The target was the bacterial thiol-disulfide oxidoreductase ResA.

Target sequence: MVLSFGNIGNPFWTREVQFLEKLHQQYASKGVVIVAVALDADRQAVKAFVEKYKLTLPVTVDNEKLTGAELYRVTALPTTIFTDRAHKVTLRQIGFSKQHEKLFEQEIQKLAQ

Starting binder sequence: MSALERFVEAVARGDKPVPKSIIDDFKKAIKGASIEELETALRAFNRVVAKKPKYVNDEVYEADHEANMVLVEKRRQQ

The two are predicted to dock like this:
């Protein structure tokens, strides 16, 4: 499973989520679940973000309790958590830029196996 | 008030673009900051931007990204 935590106004997270959408389309049928977790309080703003970028991957809101972020000890945003089928963290990636795209794809390929 | 705290406070005000001097001071200060100082500032920044202040521009997020990368490097060295 892949959990990407961020805020909808952050252009680094926006780029990451658009990249994860491509991987979602490629790997969803291979048993890899990719979820974008918005830490924004405004659900309507998150819905507008989904519509603007035509996202088909699951997008959830982790409201002011930040329960998912606390479970994975997320402090910096964006942070992406990769887990195997036993729910063990296999990669924790803080931040996202072009150089991380290959790392993400390689990890998702491993999780698809 | 530290350069990290001034940066977060300027973002929180959100009534005009964050001055370049505040952004530049932040970028300089993060290199010498402790892991605890960085995490405190990043948590505060994340809480502020979750409320969607009007004037959070790309330069602010670029500075935040630099802080994230500094945090990663400092954690790797522990």

Every structure and outcome described here was computed, and none rests on a binding measurement.

The first variant carried p.Met69Phe in helix 4 of the binder, where the methionine only grazed the target's Ile94 and Gly95. Predicted affinity was far lower, so the starting sequence remained the working design. The phenylalanine lay against the target's His100, while the binder's His65 gained contact with Gly95 and a hydrogen bond to the backbone of Phe96. These added contacts do not explain the loss, although a rigid ring may have changed how the helix sat.

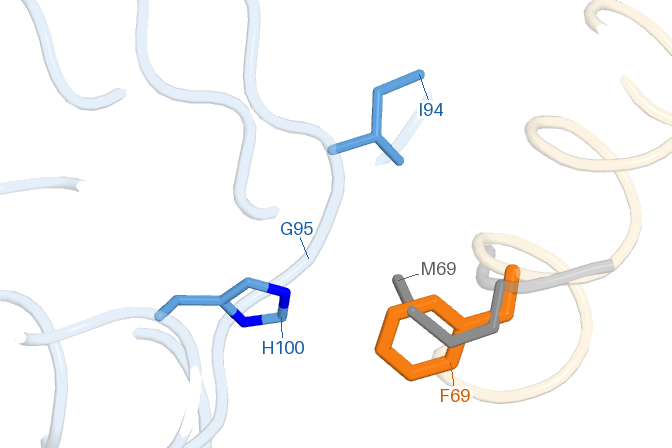
Close-up of p.Met69Phe with the target's Ile94, Gly95 and His100 in blue, the old side chain in gray and the new one in orange. Each close-up shows one of several predicted models, with close polar atoms joined by dashes; only those that persist from model to model count as bonds in the text.

The edit p.Tyr61His, also in helix 4, replaced a tyrosine that rested across the target's Gly9, Asn10 and Pro11. This variant was predicted to bind more weakly and was set aside. Histidine still reached Asn10 and Pro11, and it hydrogen-bonded to the backbone of Gly9. Its smaller, more polar ring probably covered this patch less well, a cost the new bond did not repay.

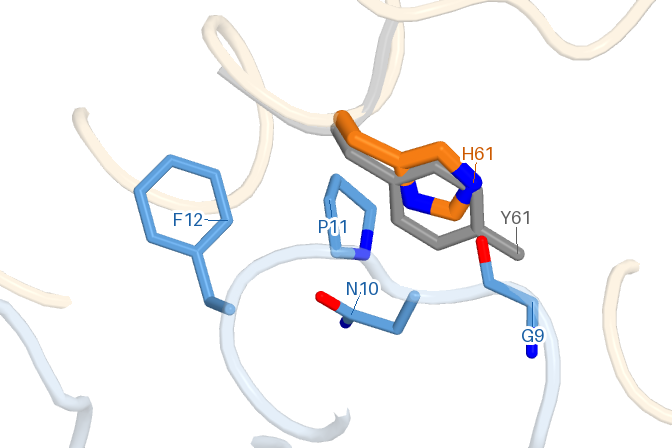
The p.Tyr61His edit beside the target's Gly9, Asn10, Pro11 and Phe12.

In helix 3, p.Arg43Pro changed a residue that leaned against the target's Thr75. By the model, the variant was much less likely to bind. Proline still touched Thr75, and the binder's Met69 settled against Ile94, but the binder's Val49 lost contact with Asn7, and its Asn68 lost a hydrogen bond to the backbone of the target's Leu77. Proline lacks the amide hydrogen that helices rely on, so it plausibly distorted helix 3 and disturbed contacts some distance away.

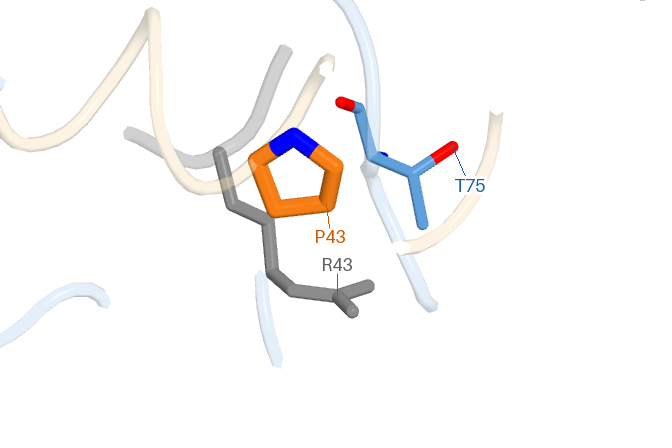
The p.Arg43Pro edit with the target's Thr75.

With p.Glu62Gln, a helix 4 glutamate lying against the target's Phe12 became its neutral amide counterpart. Predicted affinity stayed about the same, and the edit was not kept. Glutamine only brushed Phe12, and the contact between the binder's Val49 and the target's Asn7 disappeared. Neither the negative charge nor a close fit to Phe12 seemed essential at this position.

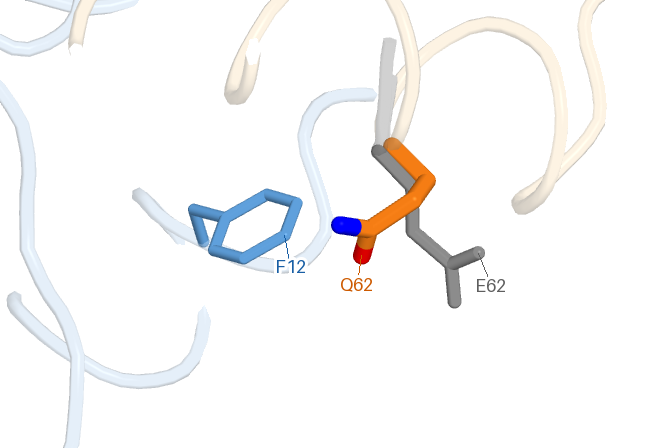
The p.Glu62Gln edit next to the target's Phe12.

The edit p.Tyr61Lys put a long, positively charged chain in place of the ring covering the target's Gly9, Asn10 and Pro11. The variant was predicted to bind far more weakly. The model could not place it reliably on the target, so its contacts were unknown. A likely reason was that flexible lysine offered no flat face to lay against the proline and the neighboring backbone, whereas histidine had at least kept a ring.

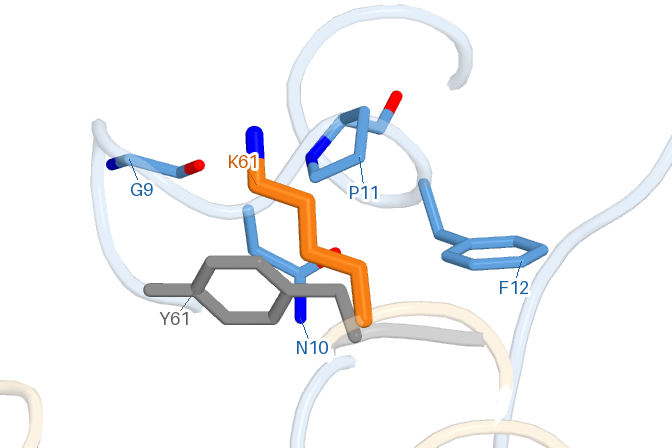
The p.Tyr61Lys variant laid onto the working design's pose, with the target's Gly9, Asn10, Pro11 and Phe12.

In the binder loop after helix 3, p.Lys52Leu replaced a lysine that touched the target's Ala45. The variant was about as likely to bind, by the model, and the working design kept its lysine. Leucine made no lasting contact with the target, while the binder's Met69 moved against Ile94. The contact with Ala45 apparently contributed little, and a hydrophobic side chain found nothing better nearby.

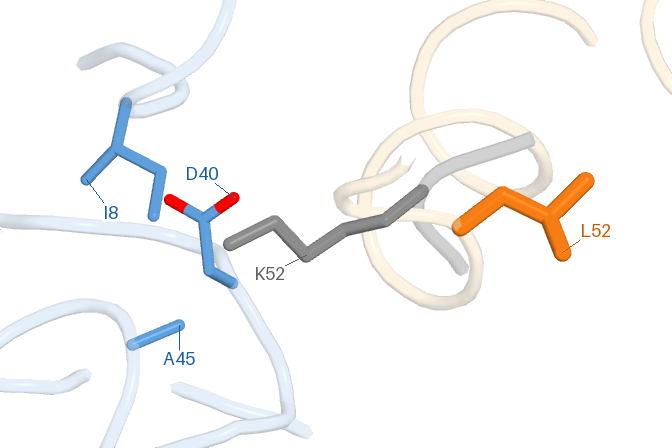
The p.Lys52Leu edit with the target's Ile8, Asp40 and Ala45.

The edit p.Met69Ala cut back the side chain that skimmed the target's Ile94 and Gly95 to a methyl group. Predicted affinity was essentially unchanged, and methionine was retained. Alanine had no consistent contact with the target. Together with the phenylalanine result, this suggested that position 69 supplied little binding of its own, and that removing bulk there was safer than adding a ring.

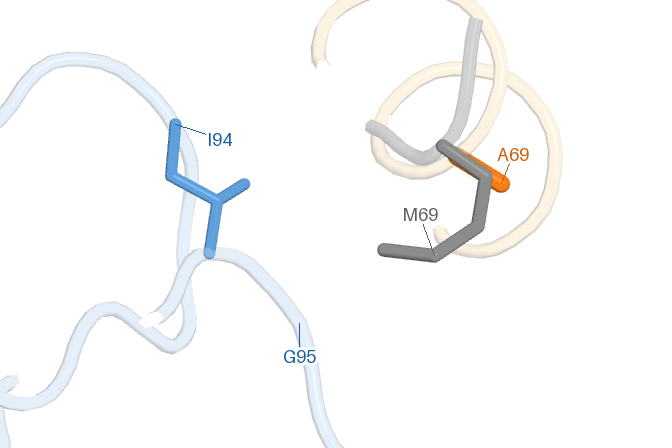
The p.Met69Ala edit near the target's Ile94 and Gly95.

One residue earlier in helix 4, p.Asn68Phe replaced an asparagine that hydrogen-bonded to the backbone of the target's Leu77 and nestled against Ile94. By the model, binding became far less likely. No dependable bound arrangement emerged. Phenylalanine could not have made the side-chain hydrogen bond, and its ring was probably too large for the space. Hydrophobic neighbors such as leucine and isoleucine do not make a site suitable for a hydrophobic residue if a backbone group there needs a polar partner.

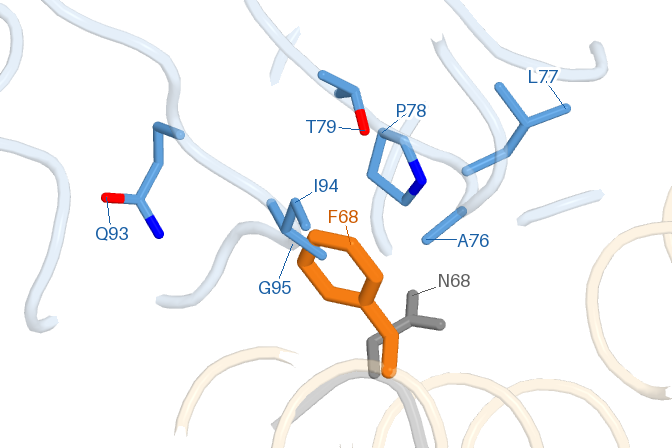
The p.Asn68Phe variant laid onto the working design's pose, with target residues including Ala76, Leu77, Pro78, Ile94 and Gly95.

In helix 3, p.Ala50Ser added a hydroxyl to an alanine that lightly touched the target's Asn7, Leu39, Asp40 and Ala41. The variant was predicted to bind about as tightly as the working design and was not adopted. The serine's backbone formed a hydrogen bond with the backbone of Ala41, while the binder's Val49 lost contact with Asn7. That bond did not involve the hydroxyl, so the added polar group seemed to have found no useful role.

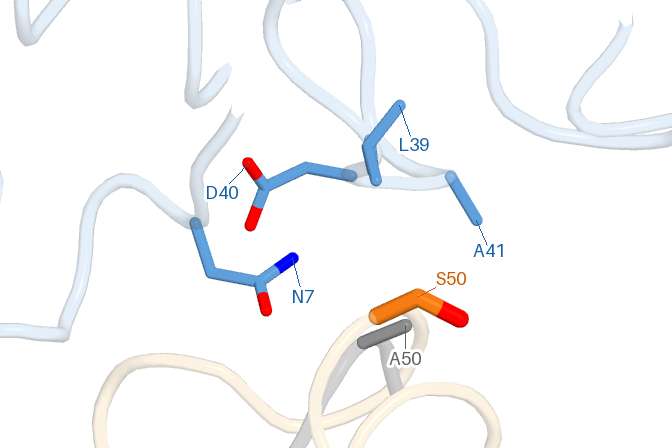
The p.Ala50Ser edit among the target's Asn7, Leu39, Asp40 and Ala41.

The edit p.His65Trp enlarged a helix 4 ring that sat against the target's Phe12. Predicted affinity fell steeply. The position of the binder on the target became uncertain, leaving no contacts to interpret. Tryptophan can pair well with phenylalanine when there is room, but here its fused rings may have crowded Phe12 and the nearby target loop from Gly95 to Ser97.

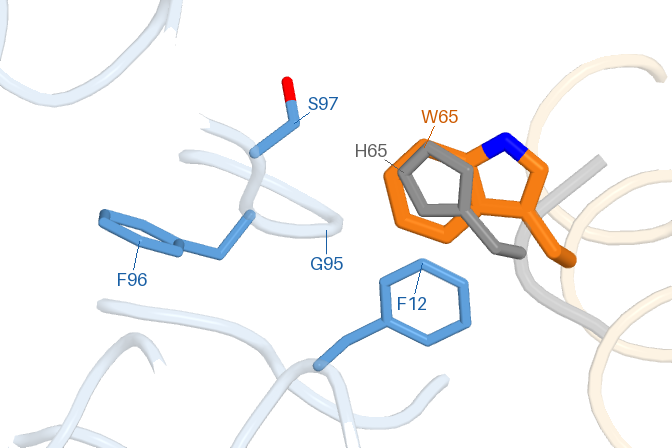
The p.His65Trp edit with the target's Phe12, Gly95, Phe96 and Ser97.

With p.Tyr61Asn, a short amide took the place of the tyrosine spanning the target's Gly9, Asn10 and Pro11. This variant was much less likely to bind, by the model. It yielded no trustworthy complex. Asparagine, like lysine, has no aromatic ring, and both fared worse than histidine. The pattern suggested that this stretch of the target needed a broad, flat surface, which hydrogen-bonding ability alone could not replace.

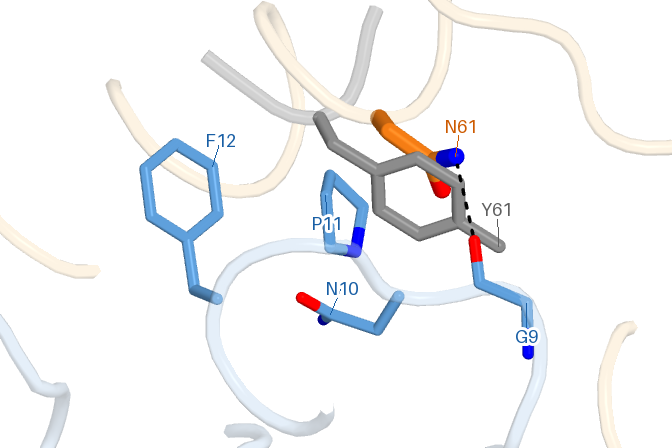
The p.Tyr61Asn edit beside the target's Gly9, Asn10, Pro11 and Phe12.

The edit p.His65Val exchanged the ring next to the target's Phe12 for a small, branched hydrophobic group. The variant was predicted to bind much more weakly. Again the model settled on no reliable placement. Valine was probably too short to fill the space and could offer none of histidine's polar interactions. Since a larger and a smaller residue had both done badly, the site appeared to need something close to histidine in size and shape.

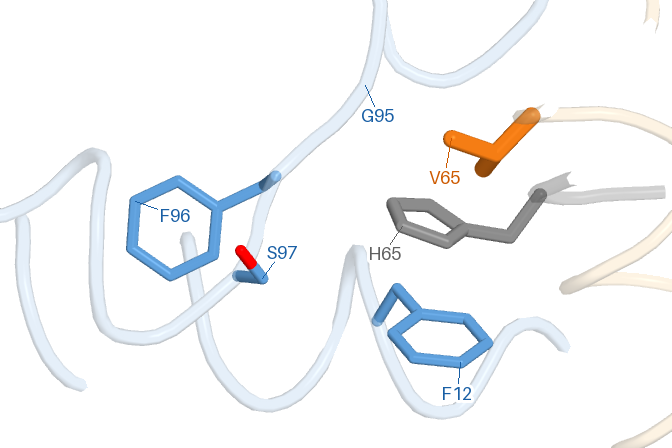
The p.His65Val edit with the target's Phe12, Gly95, Phe96 and Ser97.

In p.Asn68Arg, a long, charged side chain replaced the amide that bonded to the target's Leu77 backbone and touched Ile94. Predicted affinity was far lower. The binding geometry could not be established with confidence. Arginine is a capable hydrogen-bond donor, but its polar end lies much farther from the helix than that of asparagine. It probably could not fit the same space and reach the same partner.

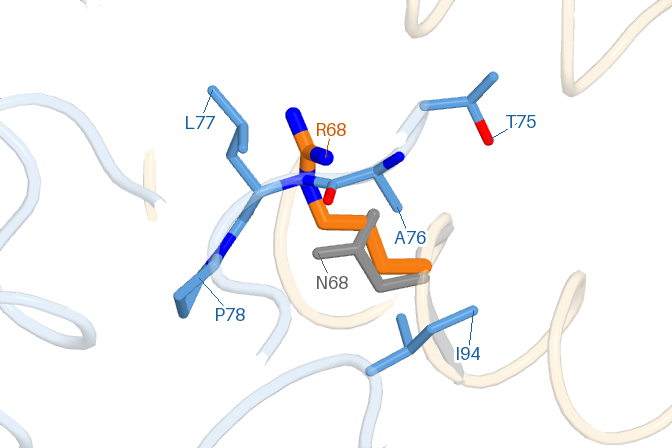
The p.Asn68Arg variant laid onto the working design's pose, with the target's Thr75, Ala76, Leu77, Pro78 and Ile94.

The edit p.Ala50Val enlarged the helix 3 alanine that made only glancing contact with the target's Asn7, Leu39, Asp40 and Ala41. This variant was predicted to bind more tightly, and it became the working design. Valine fitted against Leu39, and the binder's Tyr61 gained a hydrogen bond to the target's Asn7, although its Val49 drew back from that residue. The added methyl groups probably filled a hydrophobic gap beside Leu39 that neither alanine nor serine could fill.

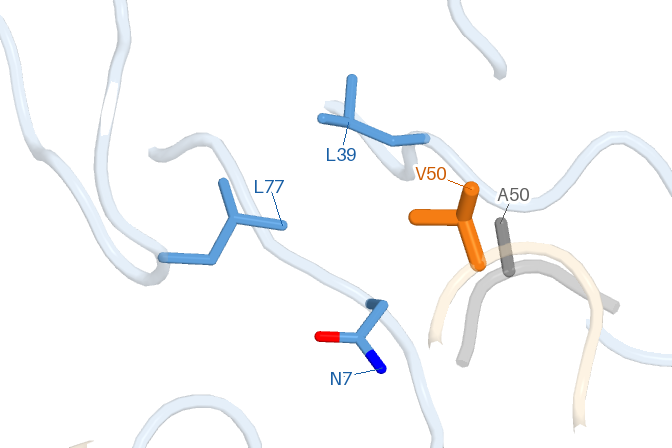
The p.Ala50Val edit with the target's Asn7, Leu39 and Leu77.

On this new background, p.Val49Thr changed the neighboring helix 3 valine, which now only grazed the target's Asn7. Predicted affinity was lower, so valine stayed. Threonine touched Asn7 just as faintly, and the contacts therefore did not explain the result. Swapping a methyl for a hydroxyl may have weakened the binder's own packing, or partly buried a polar group without a partner.

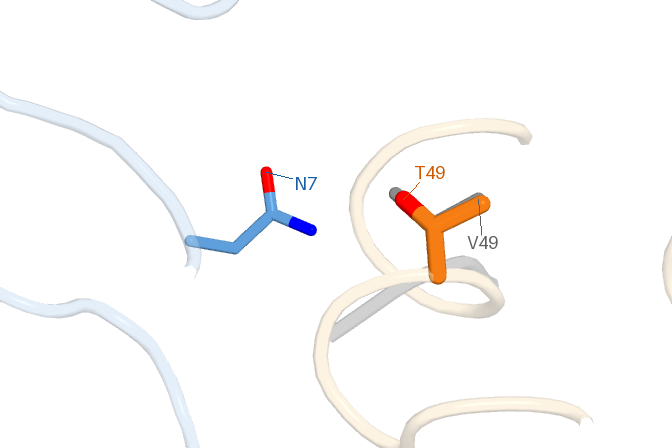
The p.Val49Thr edit near the target's Asn7.

In helix 4, p.Asp64Gln lengthened and neutralized an aspartate that lay at the limit of contact with the target's Asn10 and Leu77. By the model, the variant was more likely to bind, and the edit joined p.Ala50Val in the working design. Glutamine hydrogen-bonded to Asn10 and to the backbone of Leu77, while the binder's Lys52 lost a contact it had been making with the target's Ile8. An extra methylene and an amide able to both donate and accept probably let it bridge these separate target loops. Removing a charge from the interface may also have helped.

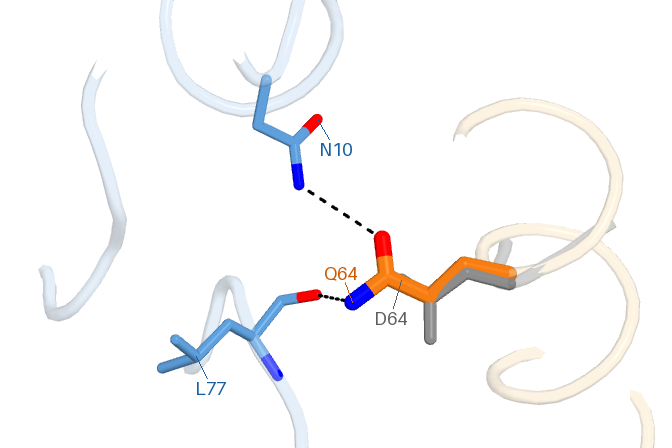
The p.Asp64Gln edit with the target's Asn10 and Leu77.

The edit p.Arg13Lys swapped one basic residue for another in helix 1, where the arginine had no persistent contact with the target. Predicted affinity hardly moved, and the edit was not carried forward. Lysine likewise stayed clear of the target. Little effect would be expected from a change that preserved charge away from the interface.

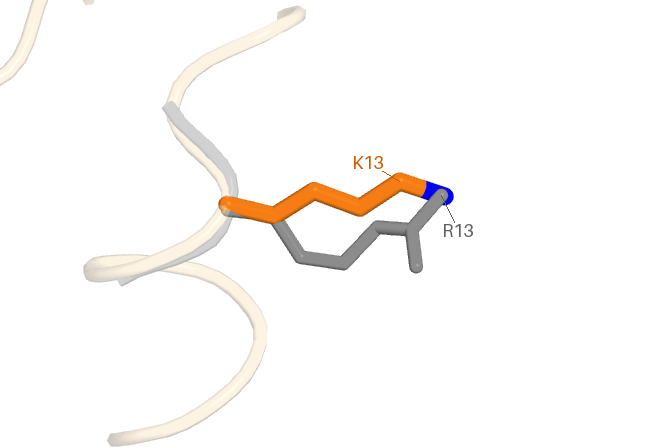
The p.Arg13Lys edit, with no target residue close enough to be drawn.

With p.Asn68His, a polar ring replaced the asparagine that engaged the target's Leu77 backbone and Ile94. The variant was predicted to bind far more weakly and was discarded. Histidine lay against Ala76 and Ile94 but made no hydrogen bond to Leu77, and the binder's Gln64 lost its bond to the target's Asn10. Like phenylalanine and arginine, histidine is larger than asparagine, and even this modest increase seemed to upset the surrounding polar network.

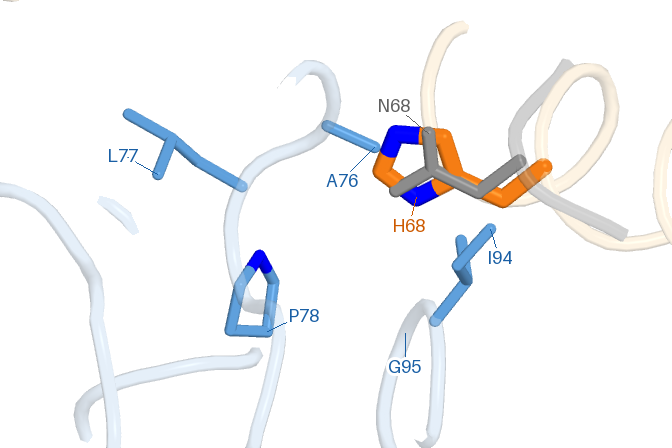
The p.Asn68His edit among the target's Ala76, Leu77, Pro78, Ile94 and Gly95.

The best design overall was p.Ala50Val/p.Asp64Gln. It had a confidently modelled interface and a far higher predicted affinity than the starting binder.

Final binder sequence: MSALERFVEAVARGDKPVPKSIIDDFKKAIKGASIEELETALRAFNRVVVKKPKYVNDEVYEAQHEANMVLVEKRRQQ

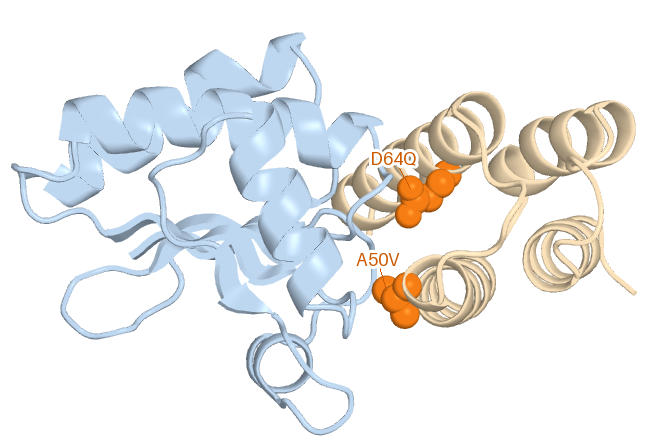
The whole final complex, with the target in pale blue, the binder in pale orange and the side chains of p.Ala50Val/p.Asp64Gln as orange spheres.

Against this target, the predictions favored a closely fitted face on binder helix 4. Position 61 needed a broad aromatic ring, and tyrosine was the best tried, covering the target's Gly9 through Phe12 and hydrogen-bonding to Asn7. Position 65 favored histidine against the target's Phe12. Positions 64 and 68 favored neutral amides of the right length: glutamine to link the target's Asn10 and Leu77 backbone, and the shorter asparagine to meet that same backbone beside Ile94. On helix 3, position 50 favored a compact hydrophobic residue against the target's Leu39, and position 49 preferred valine to threonine.

The binder's Asn46, bonded to the target's Thr75 backbone, and its Val72, against Ile94, also belonged to the interface but were never varied. Binder positions 13, 52 and 62 each tolerated the edit tried, though Lys52 formed a salt bridge with the target's Asp42 in the final model. The predictions argued against proline at binder position 43, loss of the ring at 61, much larger or smaller residues at 65, larger ones at 68 and phenylalanine at 69. They favored preserving these fitted contacts and extending side chains that fell just short of the target, with hydrophobic groups facing hydrophobic ones and amides facing polar partners.